A tryptophan sits amid the helices of this site, with leucines close by and a ring of charged side chains around it. It belongs to our target, a bacterial anti-sigma factor antagonist, and our binder is a nanobody. Every structure and outcome here is computed, and none has been confirmed by experiment.

The target: MKIKTQEYDELTVVELQGEMTSDFTEMLRNTLENVVSKRKPGIILDMSQVAFVDSKGLELLLWARDYSNENSCAFKVAGLTENCEKILEITGLYKEFDKYAELSQAVRSMA

The starting nanobody: QVQLVESGGGLVQAGGSLTLSCVASGRSLSSYGMGWFRQAPGKEREFVAAITRYLLITNYADSVKGRFTISRDDAKNTVYLQMNSLKPEETAVYYCAALYFAPDLSNADNYDYWGQGTQVTVSS

Modelled complex:
């Protein structure tokens, strides 16, 4: 399970690799709190290497959206895998996130 | 700051039922995961039940599964614990608690706010 951040002048890209499960949630929470503290206008969560999300991971995603918005930081998701996209659809959460098919599209939306 | 006030405790016969309520003030419970804990005399505080903030996922201590039900009504700023088929060993002070976010809702150390407790006494 890996989290990697890339800092740019007006946004941070948070790259995730692995499965978004309960073991991952504390690490991602800490990363997001640190990223938001830098007061940039946006965060893009790159999920292109995330093969699976469980119910605890869904709780984390909803929290991350609200936490970012509470701190005036736009929260965007890019590159959902087919499995994760299906999970969002069947749980009724697909429309809860600002989603982009590719990271480049999410980056351009911040311009 | 959120303040939590439990109610609904009292004396009940073994095999009986009680519903505990926990009313929040100061902030909306919709911002928190919620838990119930209990502490019997001379024992450590133990986990009873928890419910998550967004998806309402519930967890129970093994000793209460099938008999206790946690629920929440965010419009009333209240969390409930329905306790059925009560046993004398469940005599304890029951505490409501709130946490902002943590991976383990069964760990008391993760909770940010606590109520003062309500006594439940189960007589044989």
């Amino acid at each position: 399970m890996k989290i990697k951040t890339q800092e740019y002048d007006e946004l941070t890209v948070v790259e995730l690799q692995g499965e978004m499960t309960s073991d991952f949630t504390e690490m991602l929470r800490n990363t997001l709190e640190n990223v938001v503290s830098k007061r940039k206008p946006g965060i893009i969560l790159d999920m292109s290497q995330v093969a699976f999300v469980d119910s605890k991971g869904l709780e984390l995603l909803l929290w991350a959206r609200d936490y970012s918005n509470e701190n005036s930081c736009a929260f965007k998701v890019a590159g959902l895998t087919e499995n994760c996209e299906k999970i969002l659809e069947i749980t009724g959460l697909y429309k809860e996130f600002d989603k982009y098919a590719e990271l480049s599209q999410a980056v351009r939306s911040m311009a | 700051q959120v303040q939590l006030v439990e109610s609904g405790g009292g004396l009940v016969q073994a095999g009986g039922s009680l519903t505990l309520s926990c009313v929040a003030s100061g902030r909306s419970l919709s911002s928190y995961g919620m838990g119930w804990f209990r502490q019997a005399p001379g024992k450590e505080r133990e986990f009873v039940a928890a419910i998550t903030r967004y998806l309402l996922i519930t967890n129970y201590a093994d000793s209460v599964k099938g008999r206790f039900t946690i629920s929440r009504d965010d419009a009333k700023n209240t969390v409930y614990l329905q306790m059925n088929s009560l046993k004398p060993e469940e005599t304890a002070v029951y505490y409501c608690a709130a946490l902002y976010f943590a991976p383990d809702l069964s760990n008391a150390d993760n909770y940010d706010y606590w109520g003062q407790g309500t006594q439940v006494t189960v007589s044989s």

Numbering runs sequentially along each chain, with no antibody scheme. The tryptophan is the target's W63. At the outset, the nanobody's CDR2 loop lies along the target helix from S55 to D66, while CDR3 touches W63, E70 and the neighbouring helix around R29. Each swap alters the nanobody, and each variant is compared with the incumbent, the best design so far.

Is F101W, in CDR3, an upgrade?

Prediction: No, more of a sidegrade. The phenylalanine rests against the target's R29, L60 and W63. Tryptophan keeps those partners, reaches T25 and makes a backbone hydrogen bond to R29. The larger ring fits, but its extra contacts bring no clear benefit, so F101 stays.

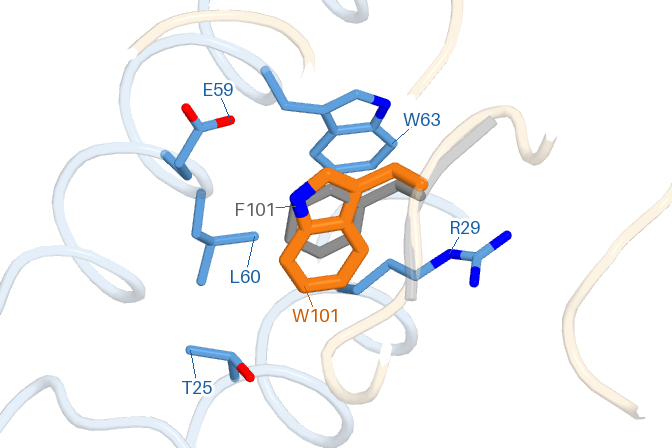
F101W, with the old side chain in gray, the new one in orange and target residues T25, R29, L60 and W63 in blue. Only one of the repeated predictions is pictured each time, with dashes for its possible hydrogen bonds; a bond that most other predictions lack is treated as absent in the text.

In the model, does L55P in CDR2 tighten or loosen the complex?

Prediction: It loosens the complex greatly, leaving no reliable pose. The leucine lies against the target's L58, E59 and L62, and its backbone hydrogen-bonds to E59. Proline has less reach, lacks an amide hydrogen and restricts the loop, any of which could explain the loss.

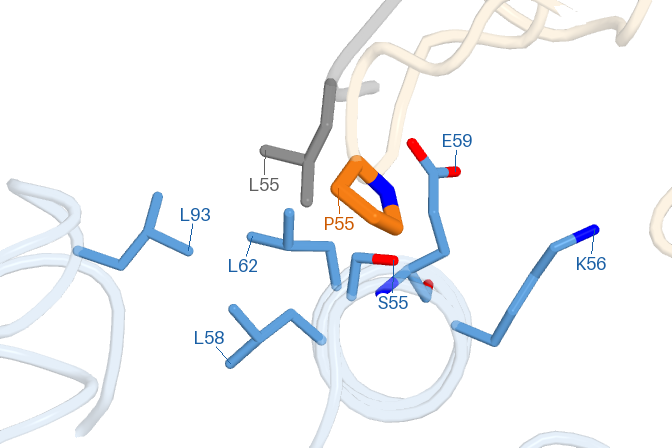
L55P laid onto the earlier pose, near target L58, E59 and L62.

Better, worse or a tie: where does Y54T, in CDR2, land?

Prediction: Far worse, with no dependable placement on the target. The tyrosine packs against the target's E59, L62, W63 and D66, hydrogen-bonds to D66 and bonds through its backbone to E59. Threonine also has a hydroxyl, but is probably too short to span that stretch of helix.

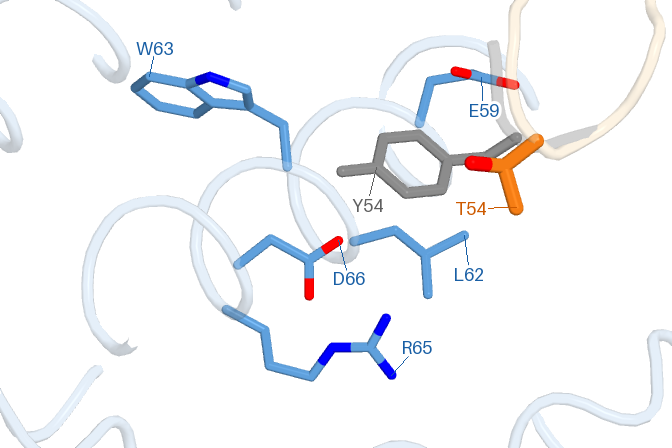
Y54T laid onto the earlier pose, near target E59, L62, W63 and D66.

Is the combination of Y54L, Y100F, F101N and P103G an upgrade?

Prediction: No, a large downgrade, and the pose becomes uncertain. The rings at 54 and 101, both neighbours of the target's W63, disappear together. Position 100 gives up the hydroxyl suited to bonding with target E70, and 103 loses the proline that touched target E26. We cannot divide the blame among them.

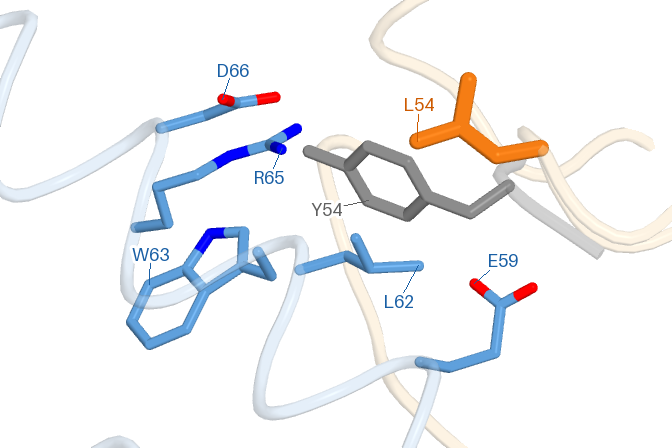
Y54L from this variant, laid onto the earlier pose near target E59, L62, W63 and D66.

Does Y54M tighten or loosen the modelled complex?

Prediction: It loosens it sharply, and no convincing pose emerges. Methionine is long and hydrophobic, but it offers the target's L62 and W63 no flat ring and cannot replace the hydroxyl bond to D66. Greasy bulk alone seems insufficient.

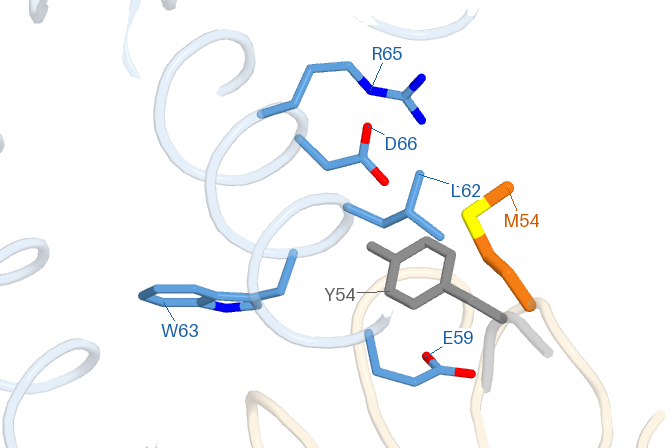
Y54M beside target E59, L62, W63 and D66.

How would you tag Y54N: better, worse or tie?

Prediction: Far worse, again without a trustworthy pose. Asparagine can donate hydrogen bonds, which should suit the target's acidic E59 and D66. It is short and polar, though, and probably cannot cover L62 and W63 as tyrosine does.

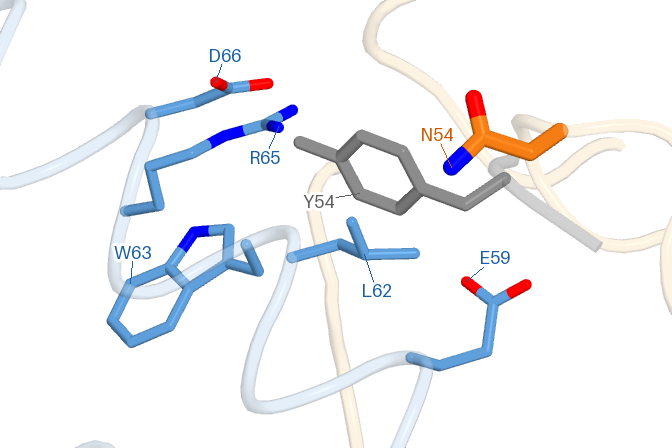
Y54N laid onto the earlier pose, among target E59, L62, W63 and D66.

Is Y54Q an upgrade?

Prediction: No, a steep downgrade, and the model cannot settle on a complex. Glutamine carries the same amide one carbon farther out, yet the added reach does not help. The likely lesson is that this patch needs the broad face of a ring.

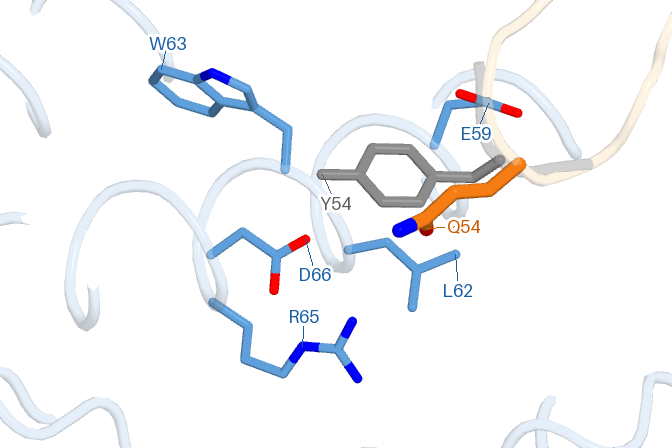
Y54Q laid onto the earlier pose, facing target E59, L62, W63 and D66.

Do T52N, R53Y and I57H in CDR2, with A102D in CDR3, tighten or loosen the complex?

Prediction: They loosen it severely, and no reliable pose remains. In the incumbent, T52 hydrogen-bonds to the target's E59, R53 forms a salt bridge with D66, I57 leans on S55 and A102 grazes R29. Removing a positive charge and adding a negative one may suit this acidic helix poorly, but no single swap is isolated.

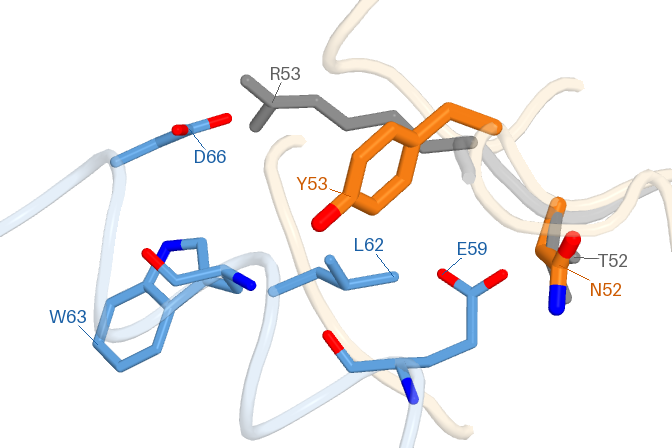
R53Y and T52N laid onto the earlier pose, near target E59, L62, W63 and D66.

Better, worse or a tie for L105D, in CDR3?

Prediction: Better. The leucine has no lasting contact with the target, whereas the aspartate just brushes the target's K56. Elsewhere, the nanobody's R53 gains a backbone hydrogen bond to E59. Placing a negative charge near a lysine plausibly helps, even without a salt bridge. This variant becomes the incumbent.

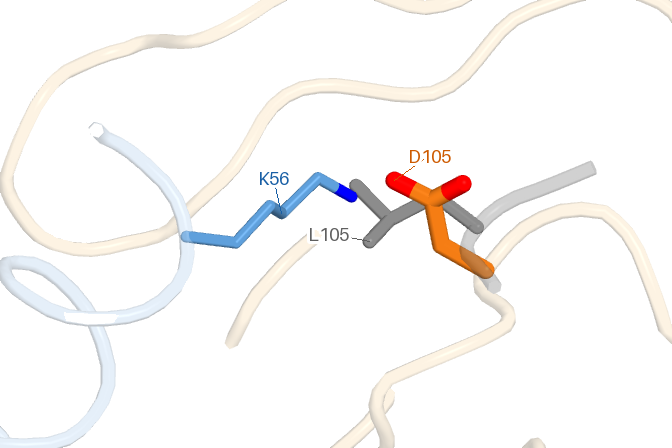
L105D beside target K56.

With D105 in place, is F101W an upgrade?

Prediction: No, a downgrade. Here the phenylalanine packs against the target's R29, E59, L60 and W63, with a backbone bond to R29. Tryptophan keeps that bond, R29 and L60, but trades E59 and W63 for T25 and E26. Leaving W63 may be the cost, since the same swap tied when it kept that partner.

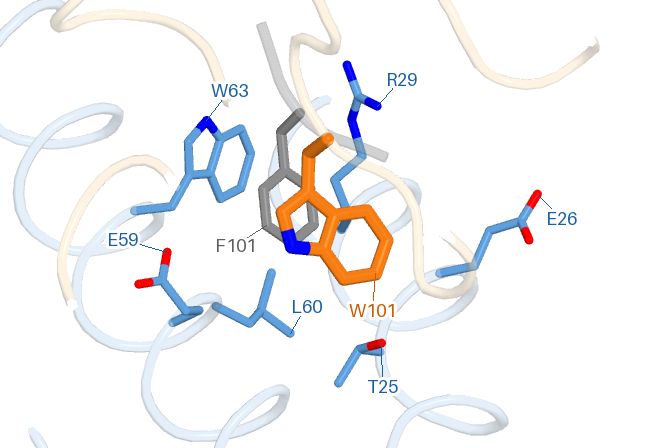
F101W among target T25, E26, R29, E59, L60 and W63.

Do Y32F in CDR1, T52S, R53K and P103G tighten or loosen the modelled complex?

Prediction: They loosen it. Position 32 makes no sustained contact either way, and serine preserves threonine's contacts with the target's E59. Lysine keeps the backbone bond to E59 but loses arginine's salt bridge to D66. Glycine barely reaches T25, where proline pressed on T25 and E26, and the nanobody's F101 loses its backbone bond to R29. The salt bridge is a reasonable suspect, though the swaps are confounded.

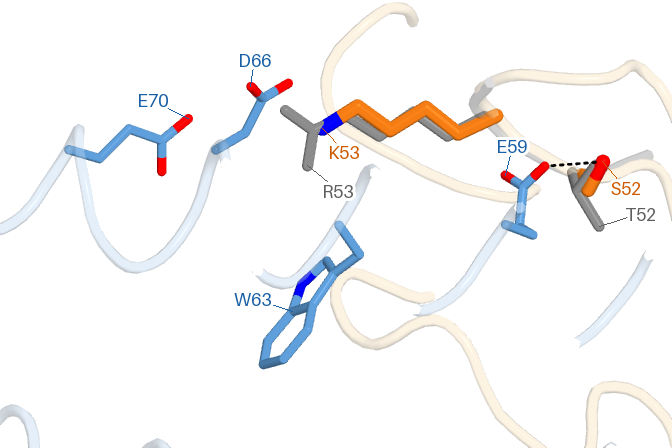
R53K and T52S near target E59, W63, D66 and E70.

Which tag fits F101Y: better, worse or tie?

Prediction: Better. Tyrosine holds on to the target's R29, L60 and W63, while giving up the contact with E59 and the backbone bond to R29. Its hydroxyl finds no evident hydrogen-bond partner, so the contacts do not explain the gain. Y101 joins D105 in the incumbent.

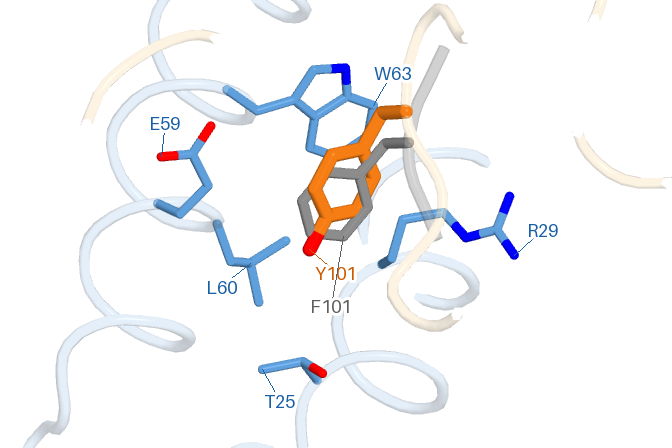
F101Y among target R29, E59, L60 and W63.

Is I57R, in CDR2, an upgrade?

Prediction: No, a large downgrade that leaves the pose in doubt. The isoleucine nestles against the target's S55 and K56. Arginine would bring a long, positive side chain beside that lysine, so repulsion or crowding is a plausible cause.

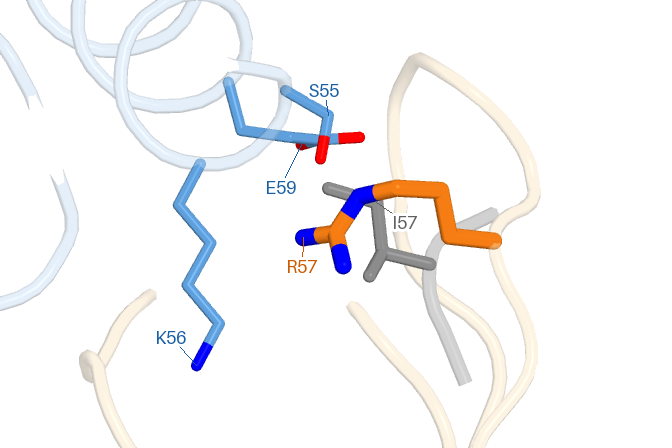
I57R near target S55, K56 and E59.

Do N59D in CDR2, together with Y101W, A102P and P103G, tighten or loosen the complex?

Prediction: They tighten it, and all are carried into the new incumbent. Tryptophan at 101 keeps the target's R29 and W63, leaves L60 and reaches E33 and Y67. Proline at 102, where alanine had no regular partner, now packs against T25, R29, L60 and W63. Glycine at 103 only skims T25, surrendering the old proline's packing on T25, E26 and R29. The nanobody's position 59 has no stable contact before or after.

Elsewhere, the nanobody's D105 forms a salt bridge with K56, its Y100 gains a backbone bond to W63, and its L55 trades packing on E59 for L93. It looks as though CDR3 has rearranged, with proline covering L60 and the tryptophan moving along the site. That could explain why tryptophan suits this loop better than the earlier ones, but the credit belongs to the set.

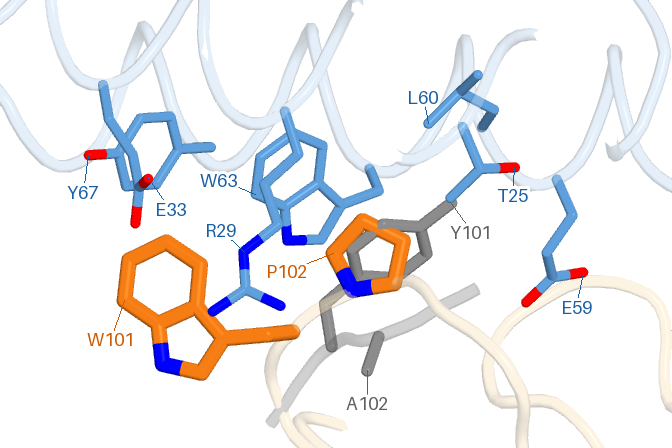
Y101W and A102P among target T25, R29, E33, L60, W63 and Y67.

Better, worse or a tie for R53V, Y54F, Y100S and W101Y together?

Prediction: Far worse, although a pose survives. Valine loses the salt bridge to the target's D66, and phenylalanine keeps tyrosine's packing but loses its hydrogen bond to that same aspartate. Serine at 100 gives up Y67 and E70 and scarcely meets W63. Tyrosine at 101 keeps R29 and W63 and hydrogen-bonds to E33, but leaves Y67. The nanobody's P102 also slips off R29, while its L55 regains packing on E59. Abandoning D66, Y67 and E70 together probably matters, though we cannot weigh the losses separately.

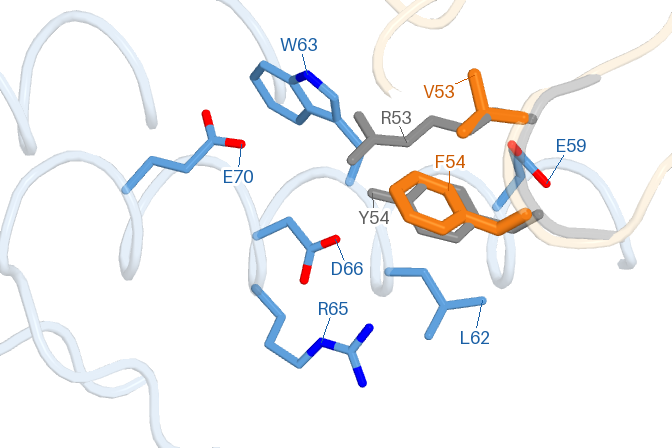
Y54F and R53V near target E59, L62, W63, D66 and E70.

Is Y54H an upgrade?

Prediction: No, a downgrade, though the nanobody stays docked. Histidine preserves the hydrogen bond to the target's D66 and the backbone bond to E59, and adds another bond to E59. It still packs on E59 and L62, but no longer on W63 or D66, and the nanobody's L55 again packs on E59 while its D105 loses the salt bridge to K56. The smaller ring seems to supply tyrosine's polar bonding without its full coverage.

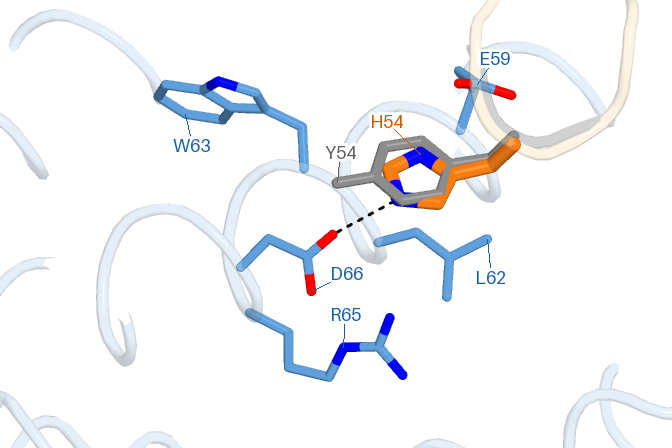
Y54H beside target E59, L62, W63 and D66.

The best design overall therefore differs from the start by N59D, F101W, A102P, P103G and L105D. Its modelled interface is confident, and it is predicted to bind far better than the starting nanobody.

Its sequence: QVQLVESGGGLVQAGGSLTLSCVASGRSLSSYGMGWFRQAPGKEREFVAAITRYLLITDYADSVKGRFTISRDDAKNTVYLQMNSLKPEETAVYYCAALYWPGDDSNADNYDYWGQGTQVTVSS

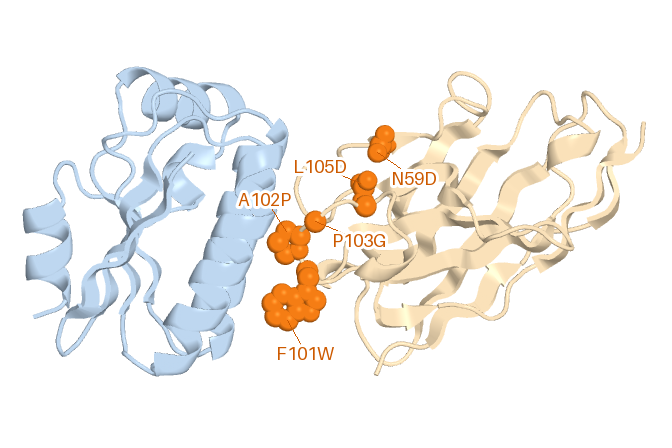
The whole final complex, with the target pale blue, the binder pale orange and the side chains that differ from the start as orange spheres.

So what does this target want? In CDR2, the predictions favor tyrosine at 54, whose ring covers the target's L62 and W63 and whose hydroxyl can reach D66. They favor leucine at 55 against the target's L58, L62 and L93, and an uncharged isoleucine at 57 beside its S55 and K56. Threonine at 52 and arginine at 53 engage the acidic E59 and D66, though neither is tested alone.

In CDR3, the predictions favor an aromatic ring at 101 that stays against the target's W63, and an aspartate at 105 near its K56. The best arrangement has tryptophan, proline and glycine at 101 to 103, supported only as a group, with tyrosine at 100 reaching the target's Y67 and E70. They count against a non-aromatic or smaller side chain at 54, proline at 55, arginine at 57, and combinations that strip away the bonds to the target's D66.